# Mutating a nanobody against a stress responsive barrel protein

The target is a stress responsive alpha-beta barrel domain-containing protein from Microbacteriaceae, or possibly one domain of it.

Target sequence: MTIRHVVAWKLNAVDSVQHAEHREQIAKALLDLLPLIPEIESMSVGKNSLFPKDNFDLVLIADYPDVEALNTYIEHPEHRRVAGFIRSLVRERACVDFEL

Starting nanobody, numbered sequentially along the chain: EVQLVESGGGLVQPGGSLRLSCAASGFTFKYNDMSWVRQAPGKGLEWIGRIWNDGDTDYNPSLKSLVTISRDNSKNTLYLQMNSLRAEDTATYYCARVGYFGMWSNDPGIDGLDYWGQGTTVTVSS

Computed backbone of the complex, before any changes:
Amino acid sequence: MTIRHVVAWKLNAVDSVQHAEHREQIAKALLDLLPLIPEIESMSVGKNSLFPKDNFDLVLIADYPDVEALNTYIEHPEHRRVAGFIRSLVRERACVDFEL
Amino acid sequence: EVQLVESGGGLVQPGGSLRLSCAASGFTFKYNDMSWVRQAPGKGLEWIGRIWNDGDTDYNPSLKSLVTISRDNSKNTLYLQMNSLRAEDTATYYCARVGYFGMWSNDPGIDGLDYWGQGTTVTVSS
């Protein structure tokens, strides 16, 4: 069963220039995982464009063929590197994983 | 396979100092946060502190003045420096890796640790 992995972040940036820069860096780092981790079936990154005072700033939506593939992605060294980088730039994270 | 091997335990007199080491293998050490935990005889696990992948540290407030956690990413080694040791510091000391889910936790401590070493015993006695 395909698993949809949805992760949203709220950035810790202190001004709008830093905010825009960090969103771009995170999006690039995530999308660069596609050629490195074959278990990723699909991946897209959305940047929040509405209600900036209330909404989270960035969302990852990615699909994996099963839970084993998702777990392989989670433990992958390149993903762990990217996760550590993202953690340094964010103050909140929310995640939902569900079957399609 | 993930392996964590502690060393440096032994008998030390009160007021003494000791440096514990933890050799890590089977994963990319520099990308991972690490933690030290101890267990006194007959007691529960006590979180000592966490060192982030970038070297920043967080400590159990009750132990903060007594311990220093450091890491050497070129040697895949985690360290615990303990000073002014007391009889109550007698325990088995464990090296542990912070798992993916633990890196996002707001509650620092034991719950996010996915791999543990076998421990090294420190005895503080006259």
């Amino acid at each position: 069963m395909t698993i949809r992995h949805v992760v949203a972040w709220k950035l810790n940036a202190v001004d709008s220039v830093q905010h825009a820069e960090h969103r771009e860096q995170i999006a690039k780092a995530l999308l660069d995982l596609l050629p490195l981790i074959p278990e990723i079936e699909s991946m897209s990154v959305g940047k929040n464009s509405l209600f900036p005072k209330d909404n989270f700033d960035l969302v990852l939506i990615a699909d994996y063929p099963d839970v084993e593939a998702l777990n392989t992605y989670i433990e992958h060294p390149e993903h762990r590197r990217v996760a550590g980088f993202i953690r340094s730039l964010v103050r909140e994270r929310a995640c939902v994983d569900f079957e399609l | 396979e993930v392996q964590l091997v502690e060393s440096g335990g032994g008998l030390v007199q009160p007021g003494g100092s000791l440096r514990l080491s933890c050799a890590a293998s089977g994963f990319t050490f520099k990308y991972n946060d690490m933690s030290w935990v101890r267990q006194a005889p007959g007691k529960g696990l006590e979180w000592i502190g966490r060192i982030w992948n970038d070297g920043d540290t967080d400590y159990n407030p009750s132990l903060k003045s007594l311990v220093t956690i450091s890491r050497d990413n070129s040697k895949n080694t985690l360290y615990l420096q303990m000073n002014s040791l007391r009889a109550e510091d007698t325990a088995t000391y464990y090296c542990a890796r912070v798992g993916y889910f633990g890196m996002w936790s707001n509650d620092p401590g034991i719950d996010g640790l996915d791999y543990w070493g076998q421990g090294t015993t420190v005895t503080v006695s006259s």

All structures and binding effects here come from computation, with nothing measured in a lab.

## W104E

Can glutamate replace the binder's W104, a CDR3 tryptophan resting against target residues A83, I86, R87 and R93? The mutant ranks far worse and cannot be placed reliably on the target. An acid might seem to suit those arginines, but the site probably needs the ring's broad nonpolar surface.

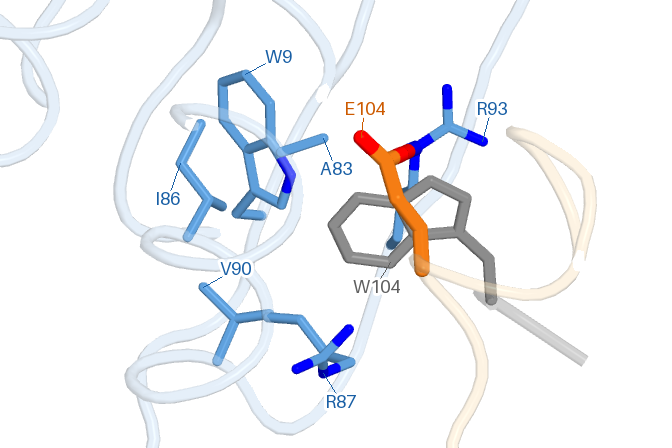
W104E, with the old side chain gray, the new one orange, and target residues including A83, I86, R87 and R93 blue. Only one of the repeated predictions is pictured each time, with dashes for its possible hydrogen bonds; the text follows the consensus of the predictions, so the two can differ.

## W104Y

What about tyrosine, which offers the same patch a different aromatic ring? Predicted affinity is again far lower, with no dependable binding mode. Aromatic character alone appears insufficient, which points to tryptophan's size and shape.

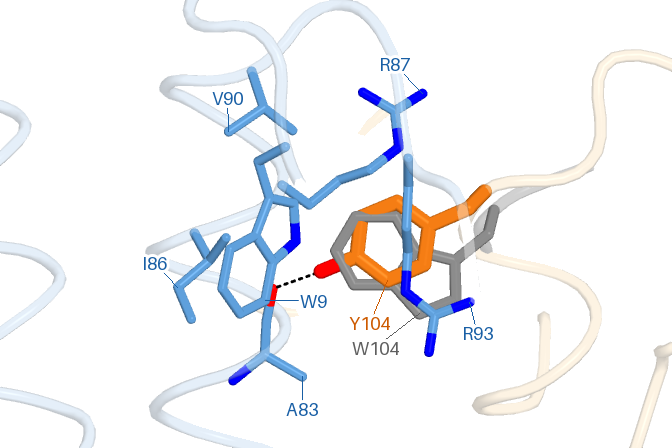
W104Y among target residues W9, A83, I86, R87, V90 and R93.

## G99Y

What happens when G99 in CDR3, which only grazes the target's R80, becomes tyrosine? The design falls far behind in the prediction, and its placement becomes uncertain. The loop may lack room for a side chain here, or need a backbone shape that glycine allows.

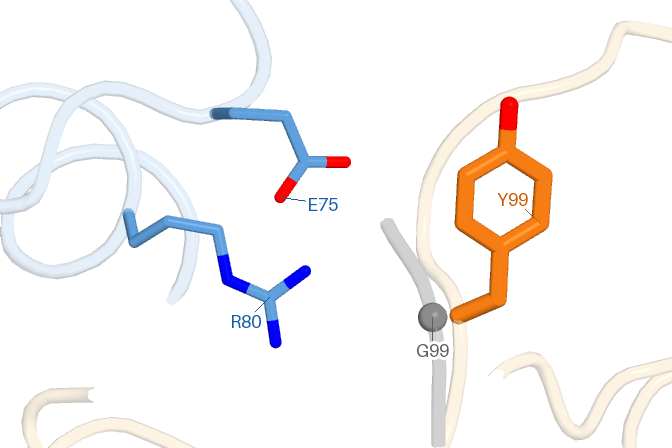
G99Y laid onto the incumbent's pose, near target residues E75 and R80.

## N53Y

In CDR2, N53 lightly brushes the target's G84 and R87. How does tyrosine fare there? It ranks about the same, so the starting design remains the incumbent. Y53 lies against both residues and hydrogen bonds to the G84 backbone, a reminder that added contacts need not raise predicted affinity.

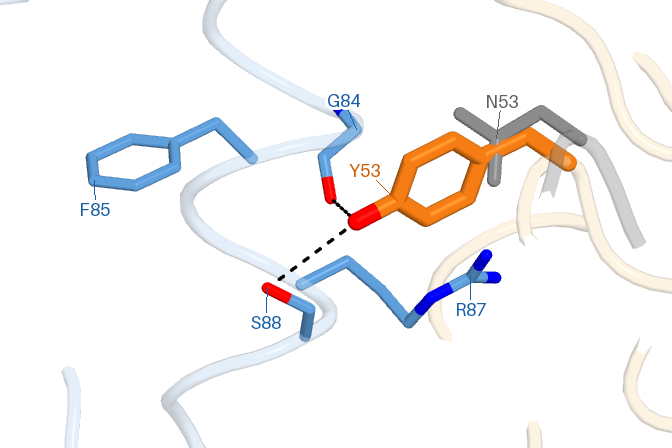
N53Y beside target residues G84, F85, R87 and S88.

## V98I

Does it matter if V98, a CDR3 residue in marginal contact with the target's R80, grows into isoleucine? The mutant is predicted to bind more tightly and becomes the incumbent. Contact with R80 stays marginal and does not explain the gain. Perhaps the extra carbon helps support the loop from within.

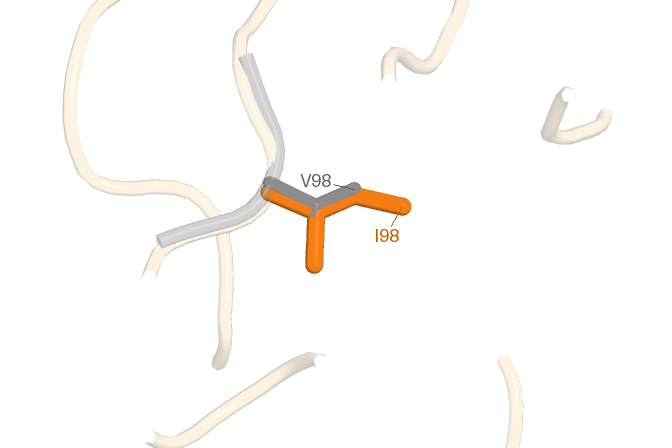
V98I, with no target residue near enough to draw.

## Y100V

The binder's Y100, in CDR3, sits against the target's I74, H79 and A83 and hydrogen bonds to R93. Can valine do the job? It ranks far worse than the incumbent, and no convincing complex emerges. Valine is short and has no hydroxyl, so it likely gives up both packing and the hydrogen bond.

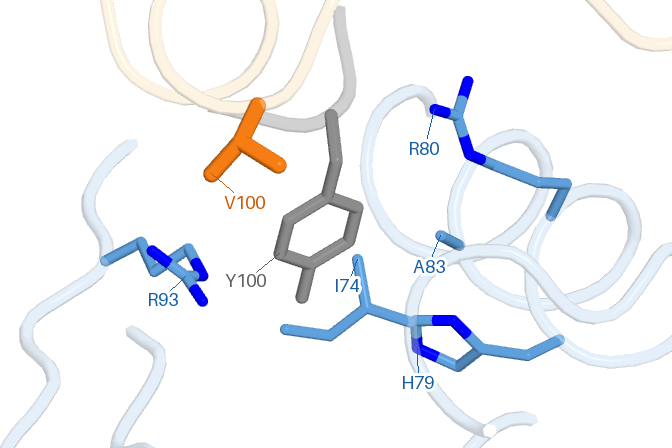
Y100V laid onto the incumbent's pose, with target residues I74, H79, R80, A83 and R93.

## Y31D

In CDR1, Y31 leans on the target's R80 and R81. How does aspartate do beside these arginines? Predicted affinity is lower, so tyrosine stays. D31 keeps the packing against R81 but loses it with R80 and makes no salt bridge, suggesting that its charge does not repay the lost ring surface in this design.

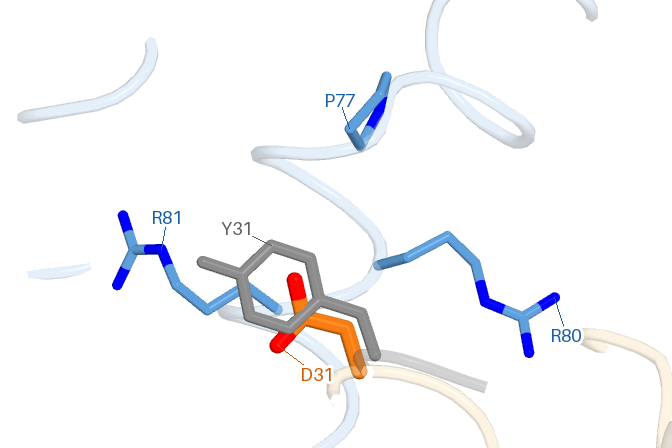
Y31D next to target residues P77, R80 and R81.

## T28P

What does proline do in place of T28, a CDR1 residue that scarcely reaches the target's P77? The modelled interface deteriorates sharply, leaving no trustworthy pose. So faint a contact hardly explains this. Proline restricts the backbone and removes an amide hydrogen, which may distort CDR1.

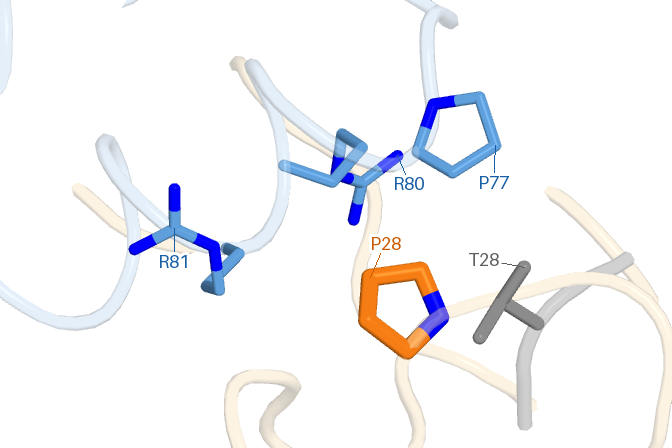
T28P near target residues P77, R80 and R81.

## G112Y

G112 in CDR3 has no consistent contact with the target. Does tyrosine there change anything? It comes out ahead in the prediction and joins V98I in the incumbent. Y112 has no lasting target contact either, but the binder's Y100 shifts its packing from the target's R93 to R80. The benefit may therefore be indirect, through the shape of the loop.

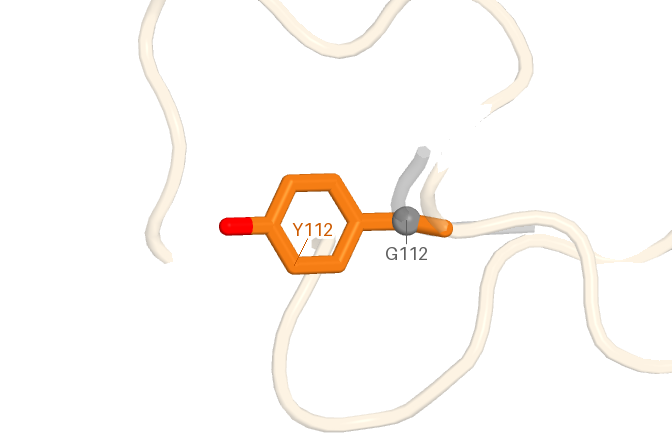
G112Y, with no target residue within drawing range.

## I98Q

Can polar glutamine stand in for the binder's I98, which only skims the target's R80? The mutant is predicted to bind more weakly and is dropped. Q98 skims R80 too, while the binder's R50 now sits near the target's R87, a like charge. Together with V98I, this suggests that nonpolar bulk at this position helps set the binder's geometry.

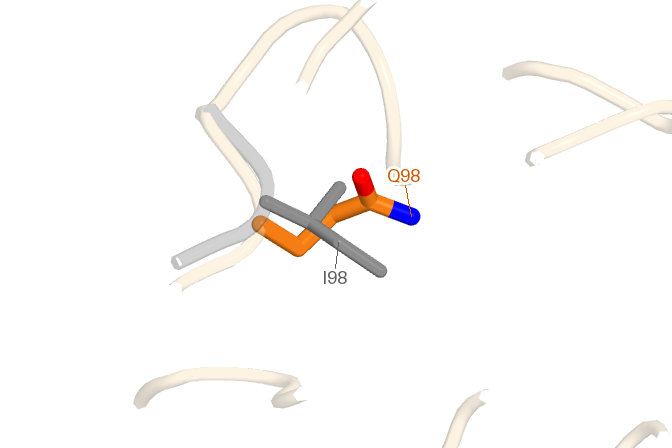
I98Q, with no target residue close enough to show.

## Y100R

The binder's Y100 now rests on the target's I74, H79 and R80, still hydrogen bonding to R93. How does arginine compare? It ranks far worse, with no reliable docking arrangement. Like valine it lacks the ring and hydroxyl, and its positive charge probably sits poorly near R80 and R93.

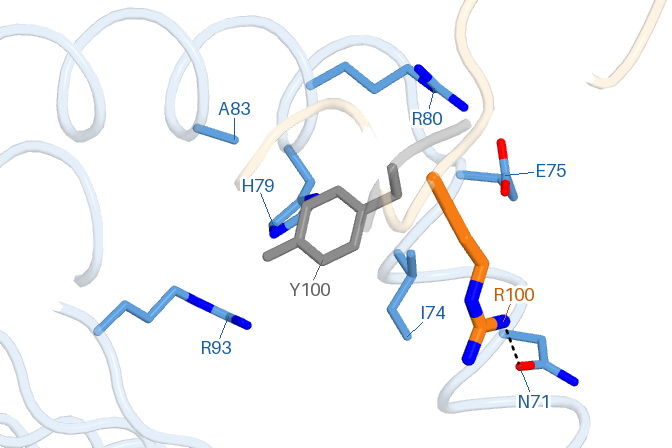
Y100R with target residues including I74, H79, R80 and R93.

## N53D

This round returns to the binder's N53, loosely touching the target's G84 and R87. What if it becomes aspartate? The modelled interface improves, and N53D is carried forward with V98I and G112Y. D53 forms a salt bridge with R87. Since aspartate is about the size of asparagine and tyrosine made little difference, charge is the likely cause.

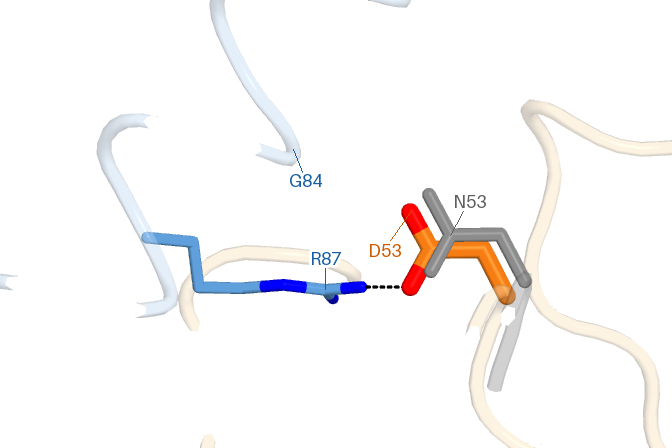
N53D beside target residues G84 and R87.

## F101R

What comes of putting arginine at F101, a CDR3 residue in glancing contact with the target's I74? Predicted affinity is essentially unchanged, and the incumbent stands. R101 forms a salt bridge with the target's D97 but also approaches its positive R93, and the binder's Y100 loses its hydrogen bond to R93. The gain and the costs may cancel.

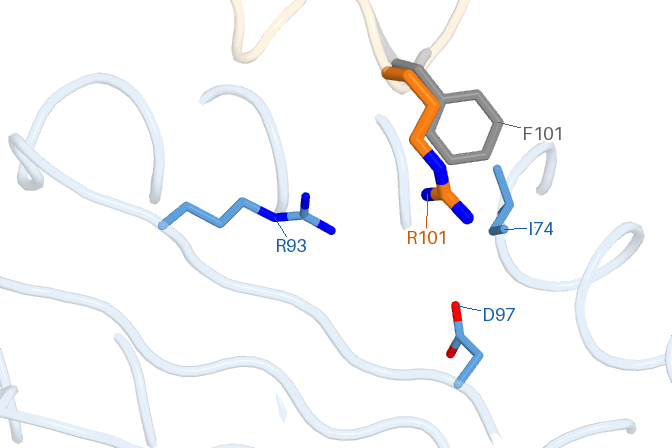
F101R with target residues I74, R93 and D97.

## Y100V on the updated incumbent

With G112Y and N53D in place, can valine take over Y100's packing against the target's I74, H79 and R80 and do without its hydrogen bond to R93? The mutant comes out far behind in the prediction. V100 still meets I74 and R80, and the binder's N32 gains packing against R80, but the H79 contact and the hydrogen bond vanish. Tyrosine's reach seems important in both backgrounds.

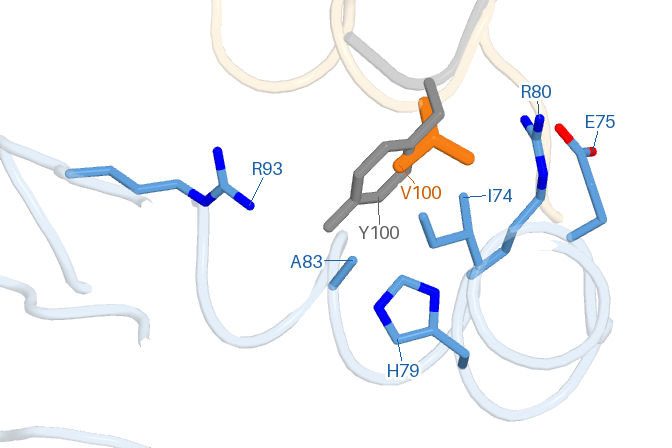
Y100V among target residues I74, E75, H79, R80, A83 and R93.

## Y31D on the updated incumbent

The binder's Y31 now lies across the target's P77, R80 and R81. What does aspartate do in this setting? It ranks roughly level with the incumbent, which keeps its tyrosine. D31 again rests only on R81, so the contacts do not explain why the earlier penalty disappears. A mutation's effect can depend on the surrounding sequence.

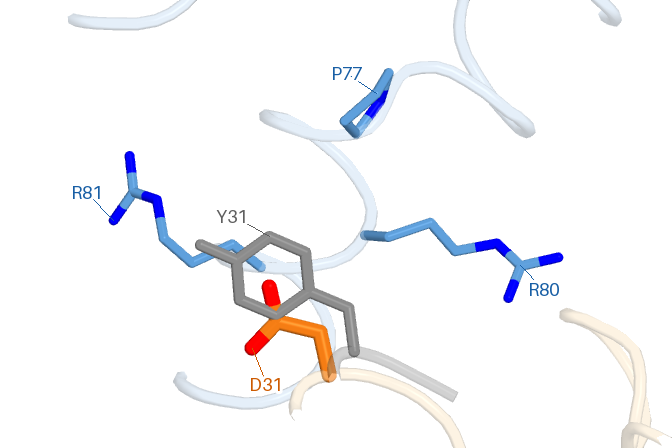
Y31D alongside target residues P77, R80 and R81.

## D33R

D33 in CDR1 forms a salt bridge with the target's R87. What follows if arginine reverses its charge? Predicted affinity is far lower, and the binder has no well-defined position. A longer, positive side chain presumably turns attraction to R87 into repulsion and crowding.

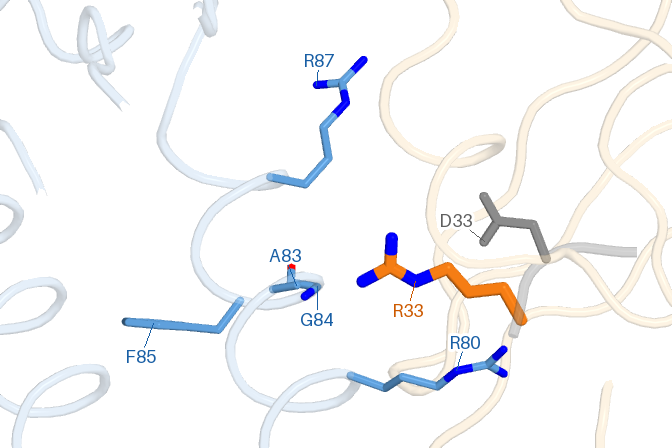
D33R with target residues R80, A83, G84, F85 and R87.

## G99V

Does valine, much smaller than tyrosine, suit the binder's G99 position at the fringe of the target's R80? It too ranks far worse and yields no credible complex. With both substitutions faring badly, the loop probably depends on glycine's tiny size or backbone freedom.

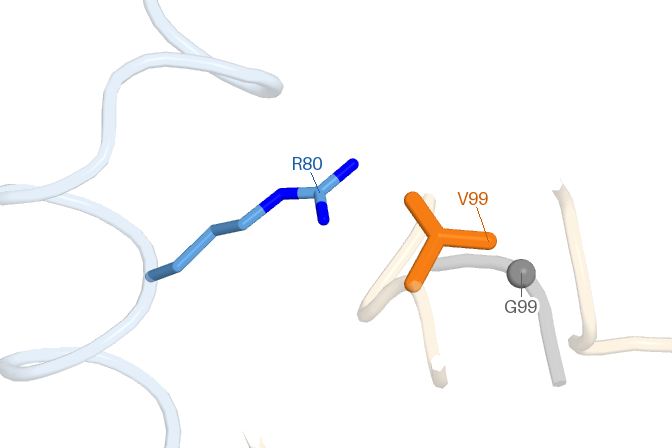
G99V near target residue R80.

## N32R

N32 in CDR1 hydrogen bonds to the target's R80. Can arginine serve there instead? The mutant is predicted to bind far more weakly, and its pose is unresolved. Asparagine can accept a hydrogen bond from R80, whereas an arginine side chain is a donor and would likely repel it.

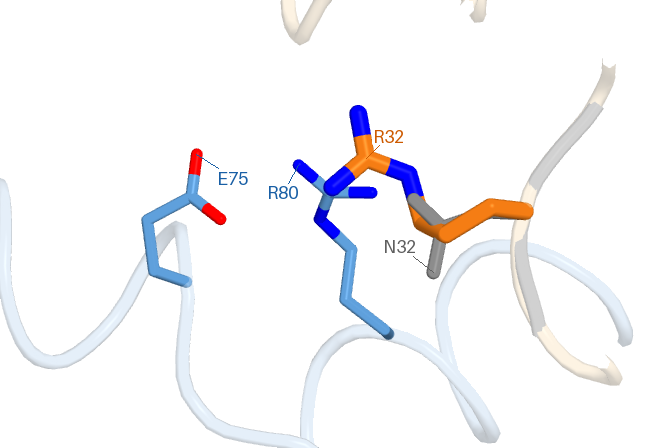
N32R laid onto the incumbent's pose, with target residues E75 and R80.

## M103T

M103 in CDR3 nestles against the target's A83 and R87, with a backbone hydrogen bond to R87. How does threonine fit? The modelled interface deteriorates greatly, so methionine stays. T103 still touches R87, but the A83 contact and the hydrogen bond are gone. The short, branched side chain may both fall short of A83 and shift the backbone.

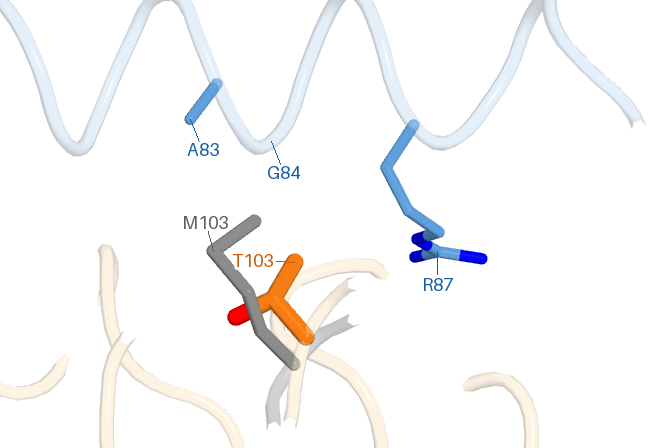
M103T beside target residues A83, G84 and R87.

## V98I/G112Y/N53D

The best design carries V98I/G112Y/N53D. It ranks far better than the starting nanobody, although confidence in its predicted interface is only moderate.

Its sequence: EVQLVESGGGLVQPGGSLRLSCAASGFTFKYNDMSWVRQAPGKGLEWIGRIWDDGDTDYNPSLKSLVTISRDNSKNTLYLQMNSLRAEDTATYYCARIGYFGMWSNDPGIDYLDYWGQGTTVTVSS

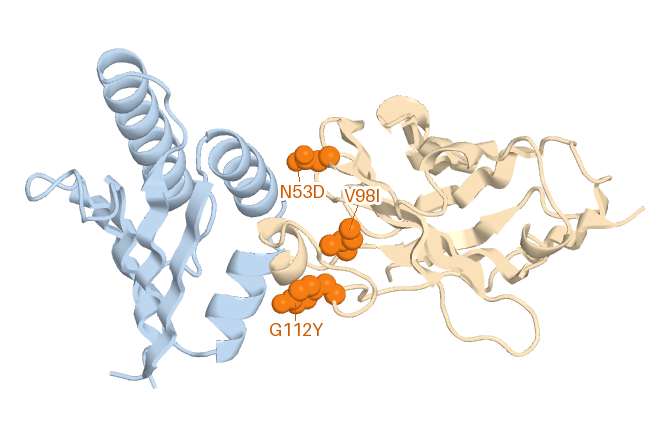
The whole complex, with the target pale blue, the binder pale orange and the V98I/G112Y/N53D side chains as orange spheres.

## What this target wants from a binder

The site is a largely helical, arginine-rich surface, and the predictions favor covering it with large CDR3 side chains. They prefer tyrosine at binder position 100, reaching the target's I74, H79, R80 and R93, with methionine at 103 and tryptophan at 104 around the target's A83 and R87.

They also favor compact polar partners for the target's arginines: aspartates at binder positions 33 and 53 for R87, and asparagine at 32 for R80. The binder's I98 and Y112 seem to help indirectly, while the preference for Y31 depends on the background.

The predictions argue against arginine at binder positions 32, 33 and 100, smaller residues at 100, 103 and 104, proline at 28, and added bulk in place of G99.